# Side chains at an antibody interface with a DUF6916 protein

The surface this antibody Fv covers is a set of strands bearing hydrophobic side chains, bordered by more polar loops. It belongs to a DUF6916 domain-containing protein from Caulobacterales. All structures and binding effects described here are predicted, and none is measured.

Target sequence: MAADFVAPTADTFAPHVGASFRVEGGRHVLALSQVERLENQPGHGNPAFEPFVLIFSGPPGDVLAEGMHTLAREDGEGGIAHDLYLIPVHTPAPGRQDYQAVFN

Starting Fv: VH: EVQLVQSGAEVKKPGSSVKVSCKASGGTFSSHALSWVRQAPGQGLEWMGGILTVVGFAHYAQKFQGRVTITADESTSTAYMELSSLRSEDTAVYYCARLNAGGGSLRSWGQGTLVTVSS VL: NFMLTQPHSVSESPGKTVTISCTRSSGSIRSLDVYWYQQRPGSAPTTVIYRDDERPSGVPDRFSGSIDSSSNSASLTISGLKTEDEADYYCQSHKLFFFNVVFGGGTKLTVL

Here is the predicted structure of the unmutated complex.
């Protein structure tokens, strides 16, 4: 986990829908395509926290394994990397592979 | 091949709570998404919620918000569903199931646990 | 939020073919993965179709799944009906992986 942890919210990510994120340790670049808020759901360990799901989209083939990955904005914005548990999900659309990351 | 084995039937009074267990047998309980689904007598299947067991993330159907808690213990490969403030309409068979786990797993349903809520 | 609507019951004779529909109320059925479960009386459900049209190992090939964009529905088709196919059948999908899970209301198949 990142040493300098600040708990992100859906608002941390909402302005970055459409932005590309580099996956550290490899060559994958994923676009943040959607932020889904899980309204009326209690947060794990903090009932005031509103859980949310991030949808990342990347190229088909060479699918990232389910598990922890470190993502950072690709566009030269240095700074905060995010440690995310990514789940590759079956993606019916051709030419795309989607991943979900859950914050709870 | 992983099987889901649930705890035995329960008879409960209104206002009490029930906690049903679901143990993965014949394999490791890691990276699994697990759902809880109930079925009242003569009725259809109703999703209650689920959990990503490795990271402990739970999500609940709106109908059950505030009354249901879903947890997992990775060390014993066991998930739990606790439903509180029981009413007679909570009488149902409760199933654990791997519905949509990681890349569309073929998944198994547990055998079901009958919970009867009566005075 | 969306709903999945199934007919309450269907019936057909042994050896014939039946189709059970599962219609999405809003949004495109094409954006979902659709699953089908069989539940015999007194038993837990078992999966007969996943991801629209794939069969788990051990499910006979007379069970098939399909998607029809024009009617915005999924279908389970059972050919060569046997008396053992008499059961309740449920479709299920989700908008997000593991979240927003929706079951259809179920269809009772009678084999006469």
């Amino acid at each position: 986990m990142a040493a300098d942890f600040v708990a992100p919210t859906a608002d941390t990510f909402a302005p970055h829908v459409g932005a590309s994120f580099r996956v550290e340790g490899g060559r994958h670049v994923l676009a943040l395509s959607q932020v889904e808020r899980l309204e009326n759901q209690p947060g794990h360990g903090n009932p005031a926290f509103e859980p949310f799901v991030l949808i990342f989209s990347g190229p088909p083939g060479d699918v990232l394994a389910e598990g922890m990955h470190t993502l950072a904005r690709e566009d030269g914005e240095g700074g905060i990397a995010h440690d995310l548990y990514l789940i590759p999900v079956h993606t019916p659309a051709p030419g795309r592979q989607d991943y979900q990351a859950v914050f709870n | 091949e992983v099987q889901l084995v649930q705890s035995g039937a329960e008879v409960k009074k209104p206002g009490s709570s029930v906690k049903v267990s679901c143990k993965a047998s014949g394999g490791t309980f890691s990276s699994h998404a697990l759902s809880w689904v109930r079925q009242a007598p003569g009725q259809g299947l109703e999703w209650m919620g689920g959990i990503l067991t490795v990271v402990g993330f739970a999500h609940y159907a709106q109908k059950f918000q505030g009354r249901v808690t879903i947890t997992a213990d990775e060390s014993t490969s066991t998930a739990y569903m606790e439903l509180s403030s029981l009413r007679s309409e909570d009488t149902a068979v409760y199933y654990c199931a791997r519905l949509n786990a990681g890349g569309g797993s073929l998944r198994s349903w547990g055998q079901g646990t009958l919970v009867t809520v009566s005075s | 939020n969306f709903m999945l609507t199934q007919p309450h019951s269907v019936s057909e004779s042994p050896g014939k073919t039946v189709t059970i529909s599962c219609t999405r109320s809003s949004g495109s059925i094409r954006s979902l993965d659709v699953y089908w479960y069989q539940q015999r009386p007194g038993s837990a459900p078992t999966t007969v179709i996943y991801r629209d049209d794939e069969r788990p190992s051990g499910v006979p090939d007379r069970f098939s799944g399909s998607i029809d964009s024009s009617s915005n529905s999924a279908s389970l088709t059972i050919s060569g009906l046997k008396t053992e196919d008499e059961a309740d059948y449920y479709c299920q999908s989700h908008k997000l992986f593991f979240f927003n899970v929706v079951f259809g209301g179920g269809t009772k198949l009678t084999v006469l």

Binder residues are marked HC for the heavy chain or LC for the light chain, and numbering runs sequentially along each chain rather than following an antibody scheme. Each step makes one substitution in the parent, meaning the best design so far, and is judged against it.

## CDR-L3 and CDR-H2 over the strands

Step 1 is LC F99I, in CDR-L3, where Phe99 rests against target Leu38, Val53 and Val102. The substitution makes for a better predicted binder and is carried forward. LC Ile99 keeps only the Leu38 contact. The ring may crowd this patch, so that a smaller hydrophobic side chain fits more comfortably while touching less.

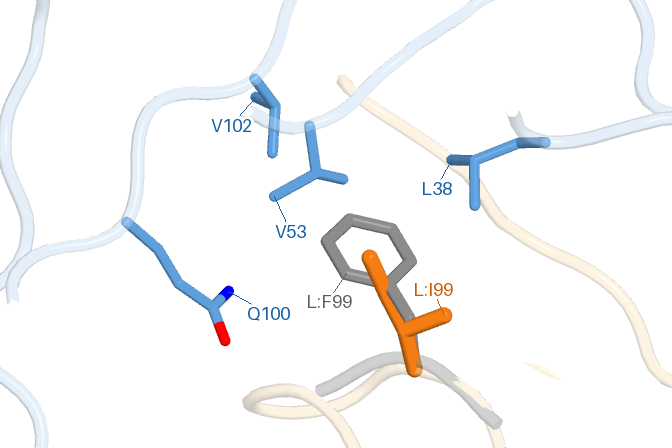
LC F99I beside target Leu38, Val53, Gln100 and Val102, with the old side chain gray, the new one orange and target residues blue. In every panel, a dashed line is a polar contact in that particular model; the discussion ignores those that don't recur across predictions.

Step 2, HC A58T, changes a CDR-H2 alanine that only grazes target Gln41 and Asn104. The result is a computed improvement and becomes the parent. HC Thr58 touches those residues just as lightly, but the HC Gly56 backbone gains a hydrogen bond to target Asn104. The branched threonine may act indirectly, by adjusting the local backbone.

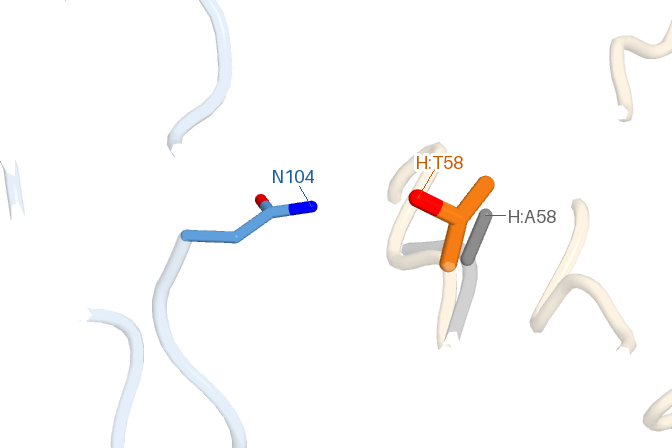
HC A58T beside target Asn104.

Step 3, LC I99F, returns phenylalanine to the position where isoleucine touches target Leu38. This is expected to make binding much weaker, and the parent stands. The ring regains target Val53 and Val102, and HC Phe57 picks up target Pro51. As in step 1, more contact need not mean a better fit.

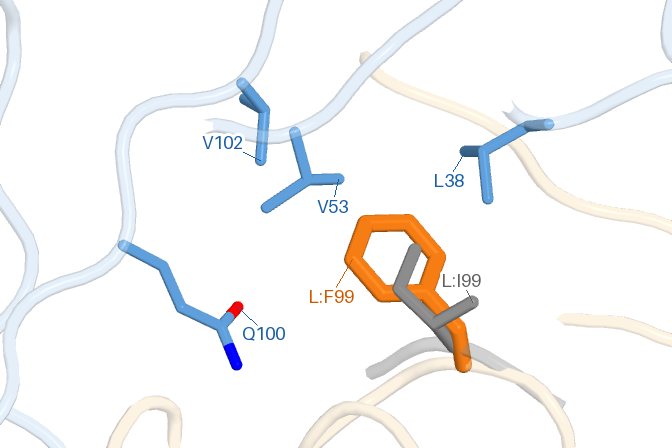
LC I99F beside target Leu38, Val53, Gln100 and Val102.

## Heavy-chain loops at the target's C-terminus and Ile87

Step 4 is HC F57E. In the parent, this CDR-H2 ring lies against target Leu38, Val102, Phe103 and Asn104. The substitution is predicted to be strongly affinity-reducing and is dropped. The variant cannot be placed reliably, so its contacts are unknown, but a negative charge probably sits poorly on this largely nonpolar patch.

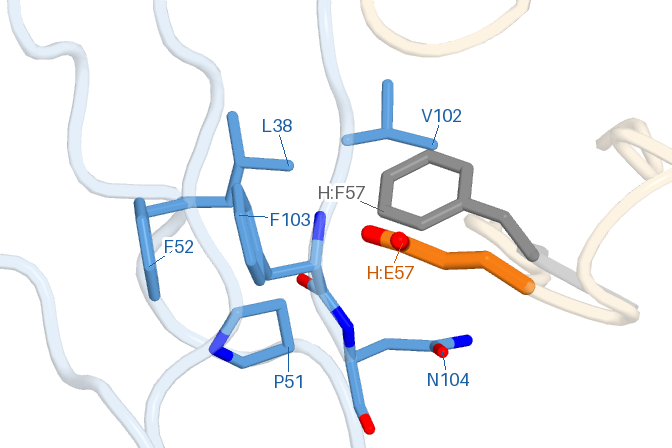
HC F57E, laid onto the parent's pose, with target Leu38, Pro51, Phe52, Val102, Phe103 and Asn104.

Step 5, HC A101F, enlarges a CDR-H3 residue that just brushes target Ile87. The variant is modelled to bind about as well as the parent, and alanine stays. HC Phe101 finds no consistent partner on the target, which suggests that the added hydrophobic surface goes unused.

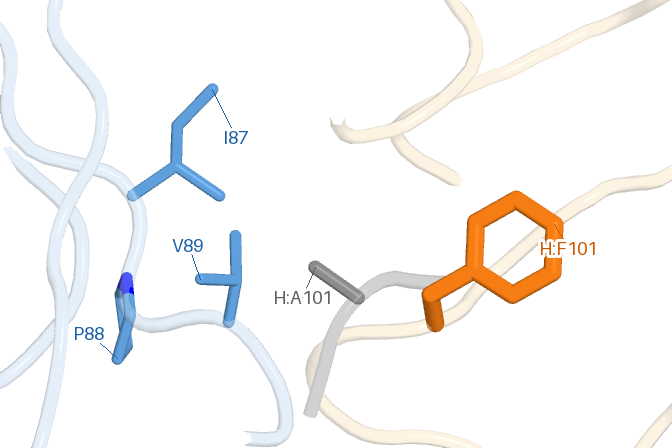
HC A101F near target Ile87, Pro88 and Val89.

Step 6, HC F57H, puts a different ring where phenylalanine meets target Leu38 and Val102 through Asn104. In the predictions, this variant performs far worse than the parent, and it is set aside. No dependable pose emerges. Histidine is aromatic but smaller and more polar, so a flat ring alone is apparently insufficient.

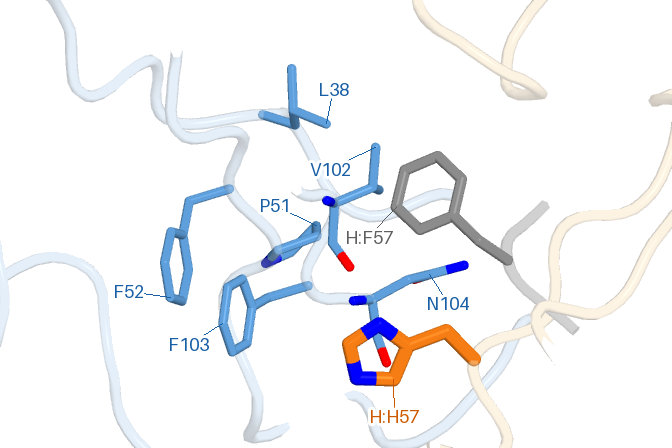
HC F57H with target Leu38, Pro51, Phe52, Val102, Phe103 and Asn104.

Step 7, HC F57I, offers those same target residues a branched aliphatic side chain. It makes for a far worse predicted binder and is not kept. HC Ile57 reaches only target Val102. The hydrogen bond to target Asn104 moves from the backbone of HC Gly56 to that of HC Thr58, while HC Tyr60 loses target Pro42 and LC Leu96 loses target Ile55. The phenyl ring may therefore help seat the wider interface.

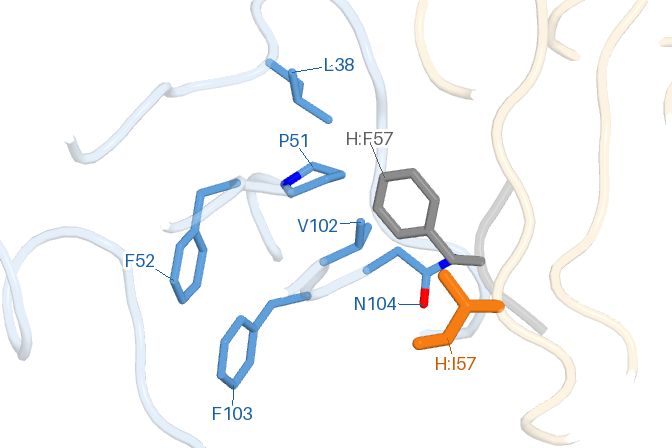
HC F57I with target Leu38, Pro51, Phe52, Val102, Phe103 and Asn104.

## Light-chain loops and the patch around target Gln100

Step 8 is LC F98I, at a CDR-L3 phenylalanine with no stable target contact. It is a predicted improvement on the parent and is carried forward. LC Ile98 lies against target Val89 and Gln100, and its backbone hydrogen-bonds to the latter.

The neighbors shift too. LC Leu96 gains a backbone hydrogen bond to target Gln100 and leaves Val53, while LC Phe97 gives up its own bond to target Gln100 and its contact with Val89. HC Leu52 now reaches target Val102, and HC Phe57 reaches target Pro51. The smaller side chain seems to let CDR-L3 settle into a different arrangement.

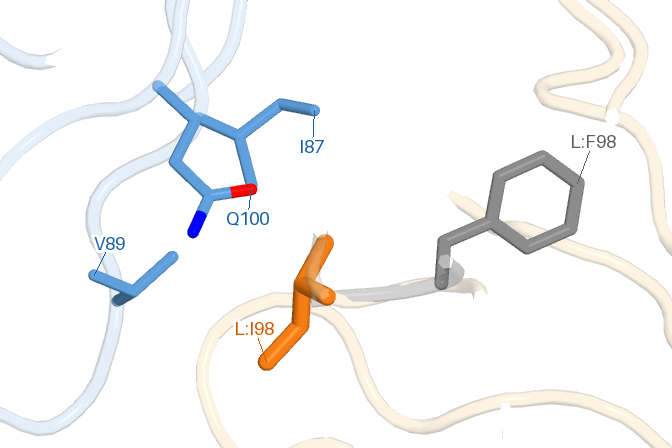
LC F98I beside target Ile87, Val89 and Gln100.

Step 9, LC L32Y, alters a CDR-L1 leucine that also lacks a steady target partner. The substitution is expected to weaken binding greatly, so leucine stays. LC Tyr32 likewise makes no lasting contact, yet the heavy chain's contacts change. HC Ser31 gains a hydrogen bond and packing with target Glu66, and HC Gln65 lets go of target Asn40. HC His59 bonds to target Gln41, and HC Gly102 loses its backbone bond to target His90. The bulkier ring may disturb how the loops sit, though the contacts show no direct cause.

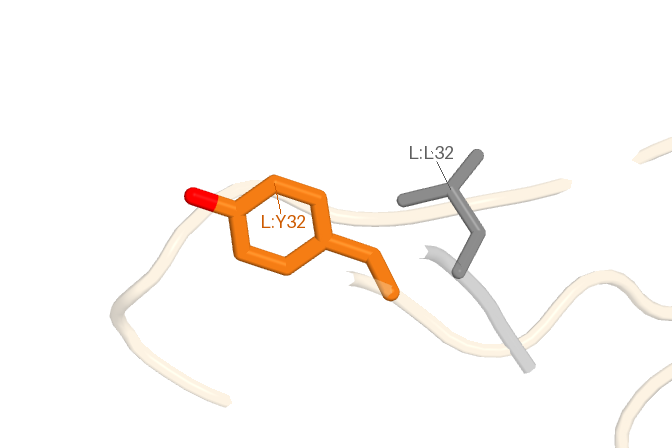
LC L32Y, with no target residue close enough to draw.

Step 10 is LC F97L. In the current parent, this ring lies on target Leu38, Val53 and Val102, the patch once covered by LC Phe99. The substitution is computed to be affinity-enhancing and joins the parent. LC Leu97 touches only target Val53, while HC Phe57 loses target Pro51 and HC Gln65 loses its hydrogen bond to the target Asn40 backbone. These losses do not explain the gain, but again an aliphatic residue may fit this patch with less strain than a CDR-L3 ring.

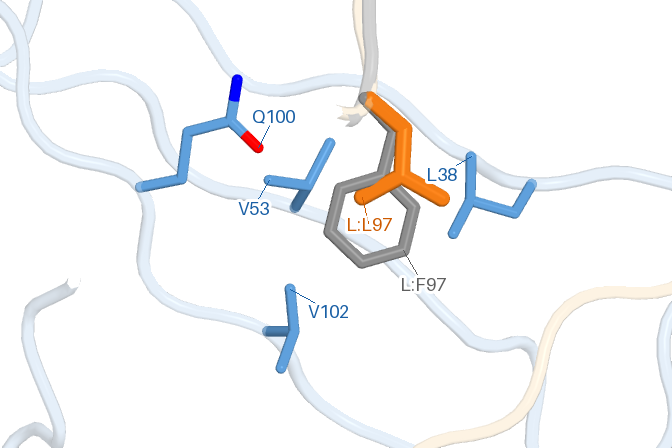
LC F97L beside target Leu38, Val53, Gln100 and Val102.

Step 11, LC L97H, replaces that leucine on target Val53. The variant is predicted to bind more loosely and is dropped. LC His97 still touches target Val53, and HC Gln65 regains its bond to target Asn40, but LC Ile98 no longer packs against target Gln100. A polar ring probably gives up favorable interactions with water that a valine cannot replace.

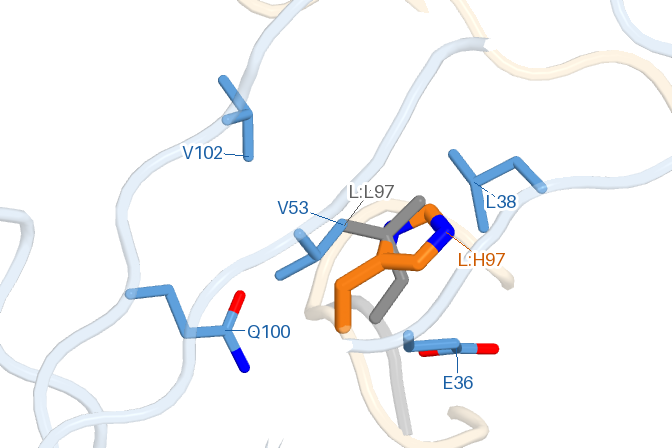
LC L97H beside target Glu36, Leu38, Val53, Gln100 and Val102.

## CDR-H2 from target Tyr85 to Asn104

Step 12, HC V55L, lengthens a side chain that leans on target Tyr85. The modelled variant performs on par with the parent, which keeps valine. HC Leu55 makes the same contact, suggesting that the tyrosine accepts either aliphatic partner.

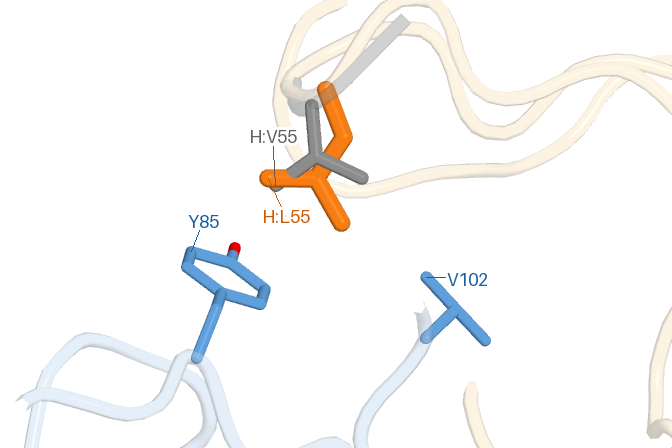
HC V55L near target Tyr85 and Val102.

Step 13 repeats HC F57I, now with LC Leu97 and Ile98 in place and the parent's ring still spanning target Leu38 and Val102 through Asn104. It again makes for a much poorer predicted binder and is rejected. This time the pose is uncertain as well. The revised CDR-L3 apparently cannot compensate for the missing ring.

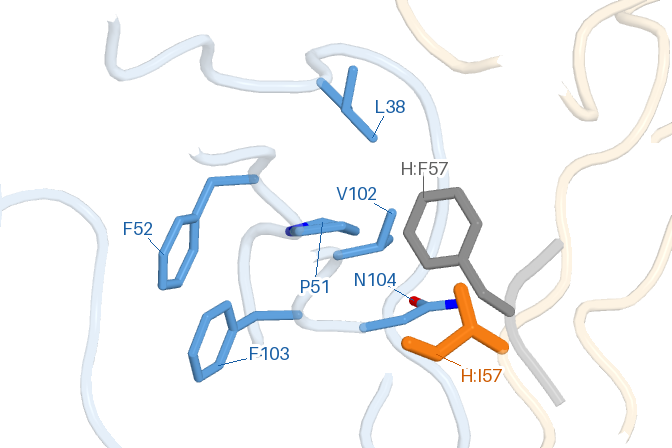
HC F57I with target Leu38, Pro51, Phe52, Val102, Phe103 and Asn104.

Step 14, HC F57M, exchanges the ring on that same patch for a flexible, nonpolar chain. The prediction is a large regression from the parent, so phenylalanine remains. There is no trustworthy pose to inspect. Taken with glutamate, histidine and isoleucine, methionine suggests that the site needs breadth, rigidity and hydrophobicity together.

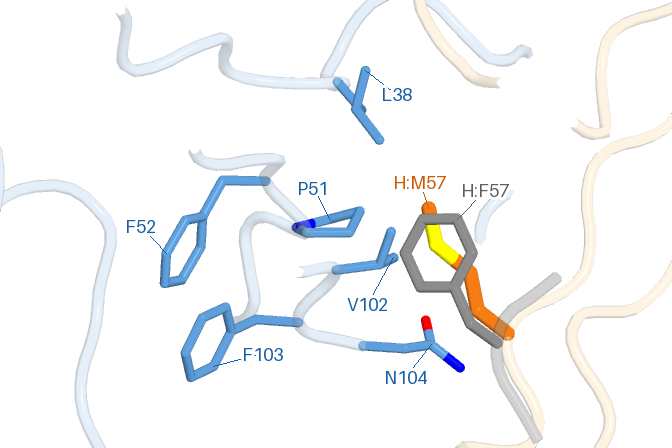
HC F57M with target Leu38, Pro51, Phe52, Val102, Phe103 and Asn104.

## The target stretch from Ile87 to Pro92

Step 15 is LC S31R, at a CDR-L1 serine that lightly touches target Pro92. Adding arginine is expected to make binding weaker, and the parent is unchanged. LC Arg31 only skims the same proline, so the contacts leave this result unexplained.

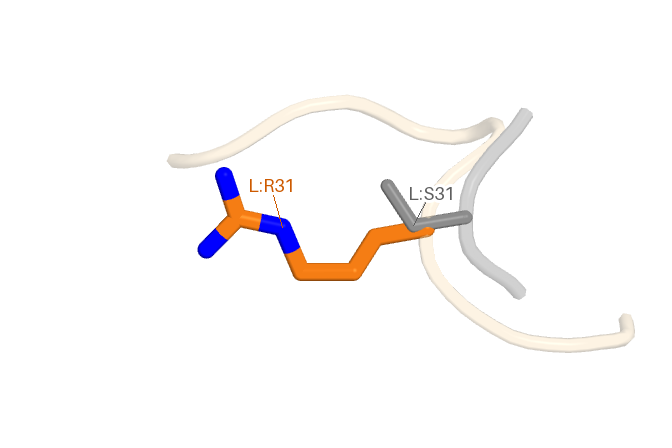
LC S31R, with no target residue close enough to draw.

Step 16, LC D33E, extends a CDR-L1 aspartate that both hydrogen-bonds to target His90 and rests against it. The substitution is predicted to reduce affinity and is not retained. LC Glu33 preserves both interactions and adds contact with target Pro92. Since the charge is the same, the cost may lie in poorer geometry or in holding a more flexible side chain still.

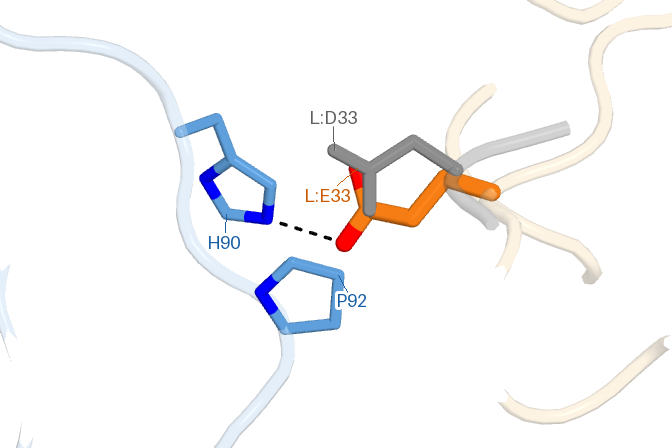
LC D33E beside target His90 and Pro92.

Step 17, HC L52R, changes a CDR-H2 leucine lying against target Ile87 and Val102. The variant is computed to bind far more loosely, and leucine stays. Its placement is too uncertain to assign contacts. A long, charged side chain is probably hard to accommodate against these nonpolar residues.

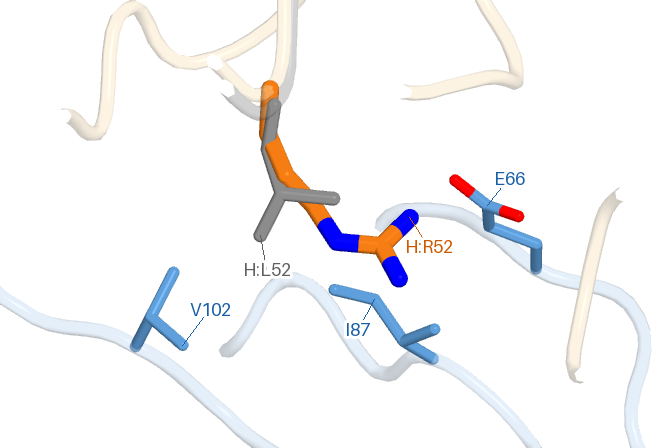
HC L52R with target Glu66, Ile87 and Val102.

## The interface as a whole

The best design overall comes from step 10 and carries HC A58T with LC F97L, F98I and F99I. It is predicted to bind far better than the starting Fv, with a confidently modelled interface.

Final Fv: VH: EVQLVQSGAEVKKPGSSVKVSCKASGGTFSSHALSWVRQAPGQGLEWMGGILTVVGFTHYAQKFQGRVTITADESTSTAYMELSSLRSEDTAVYYCARLNAGGGSLRSWGQGTLVTVSS VL: NFMLTQPHSVSESPGKTVTISCTRSSGSIRSLDVYWYQQRPGSAPTTVIYRDDERPSGVPDRFSGSIDSSSNSASLTISGLKTEDEADYYCQSHKLLIINVVFGGGTKLTVL

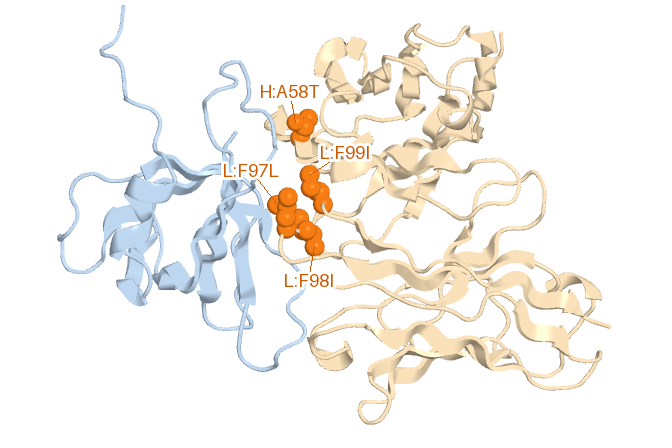
The whole final complex, with the target pale blue, the binder pale orange and side chains that differ from the start as orange spheres.

The predictions favor a hydrophobic center supplied by CDR-H2 and CDR-L3. In CDR-H2, they call for HC Phe57 across target Leu38 and Val102 through Asn104, and for nonpolar HC Leu52 on target Ile87 and Val102. HC position 55 can offer either valine or leucine to target Tyr85, and threonine is preferred to alanine at HC position 58.

In CDR-L3, they favor aliphatic side chains over phenylalanine: LC Leu97 on target Val53, LC Ile98 on target Val89 and Gln100, and LC Ile99, which is not a main contact in the final complex. Around this center, the binder's backbone hydrogen-bonds to target Gln41, His90, Gln100 and Asn104, and the short LC Asp33 suits target His90 better than glutamate does.

The predictions argue against replacing HC Phe57, bringing charge or polarity onto the hydrophobic center, or enlarging LC positions 31 to 33 in the ways tried here. They favor side chains matched to the local shape and polarity, even when those side chains touch less of the target.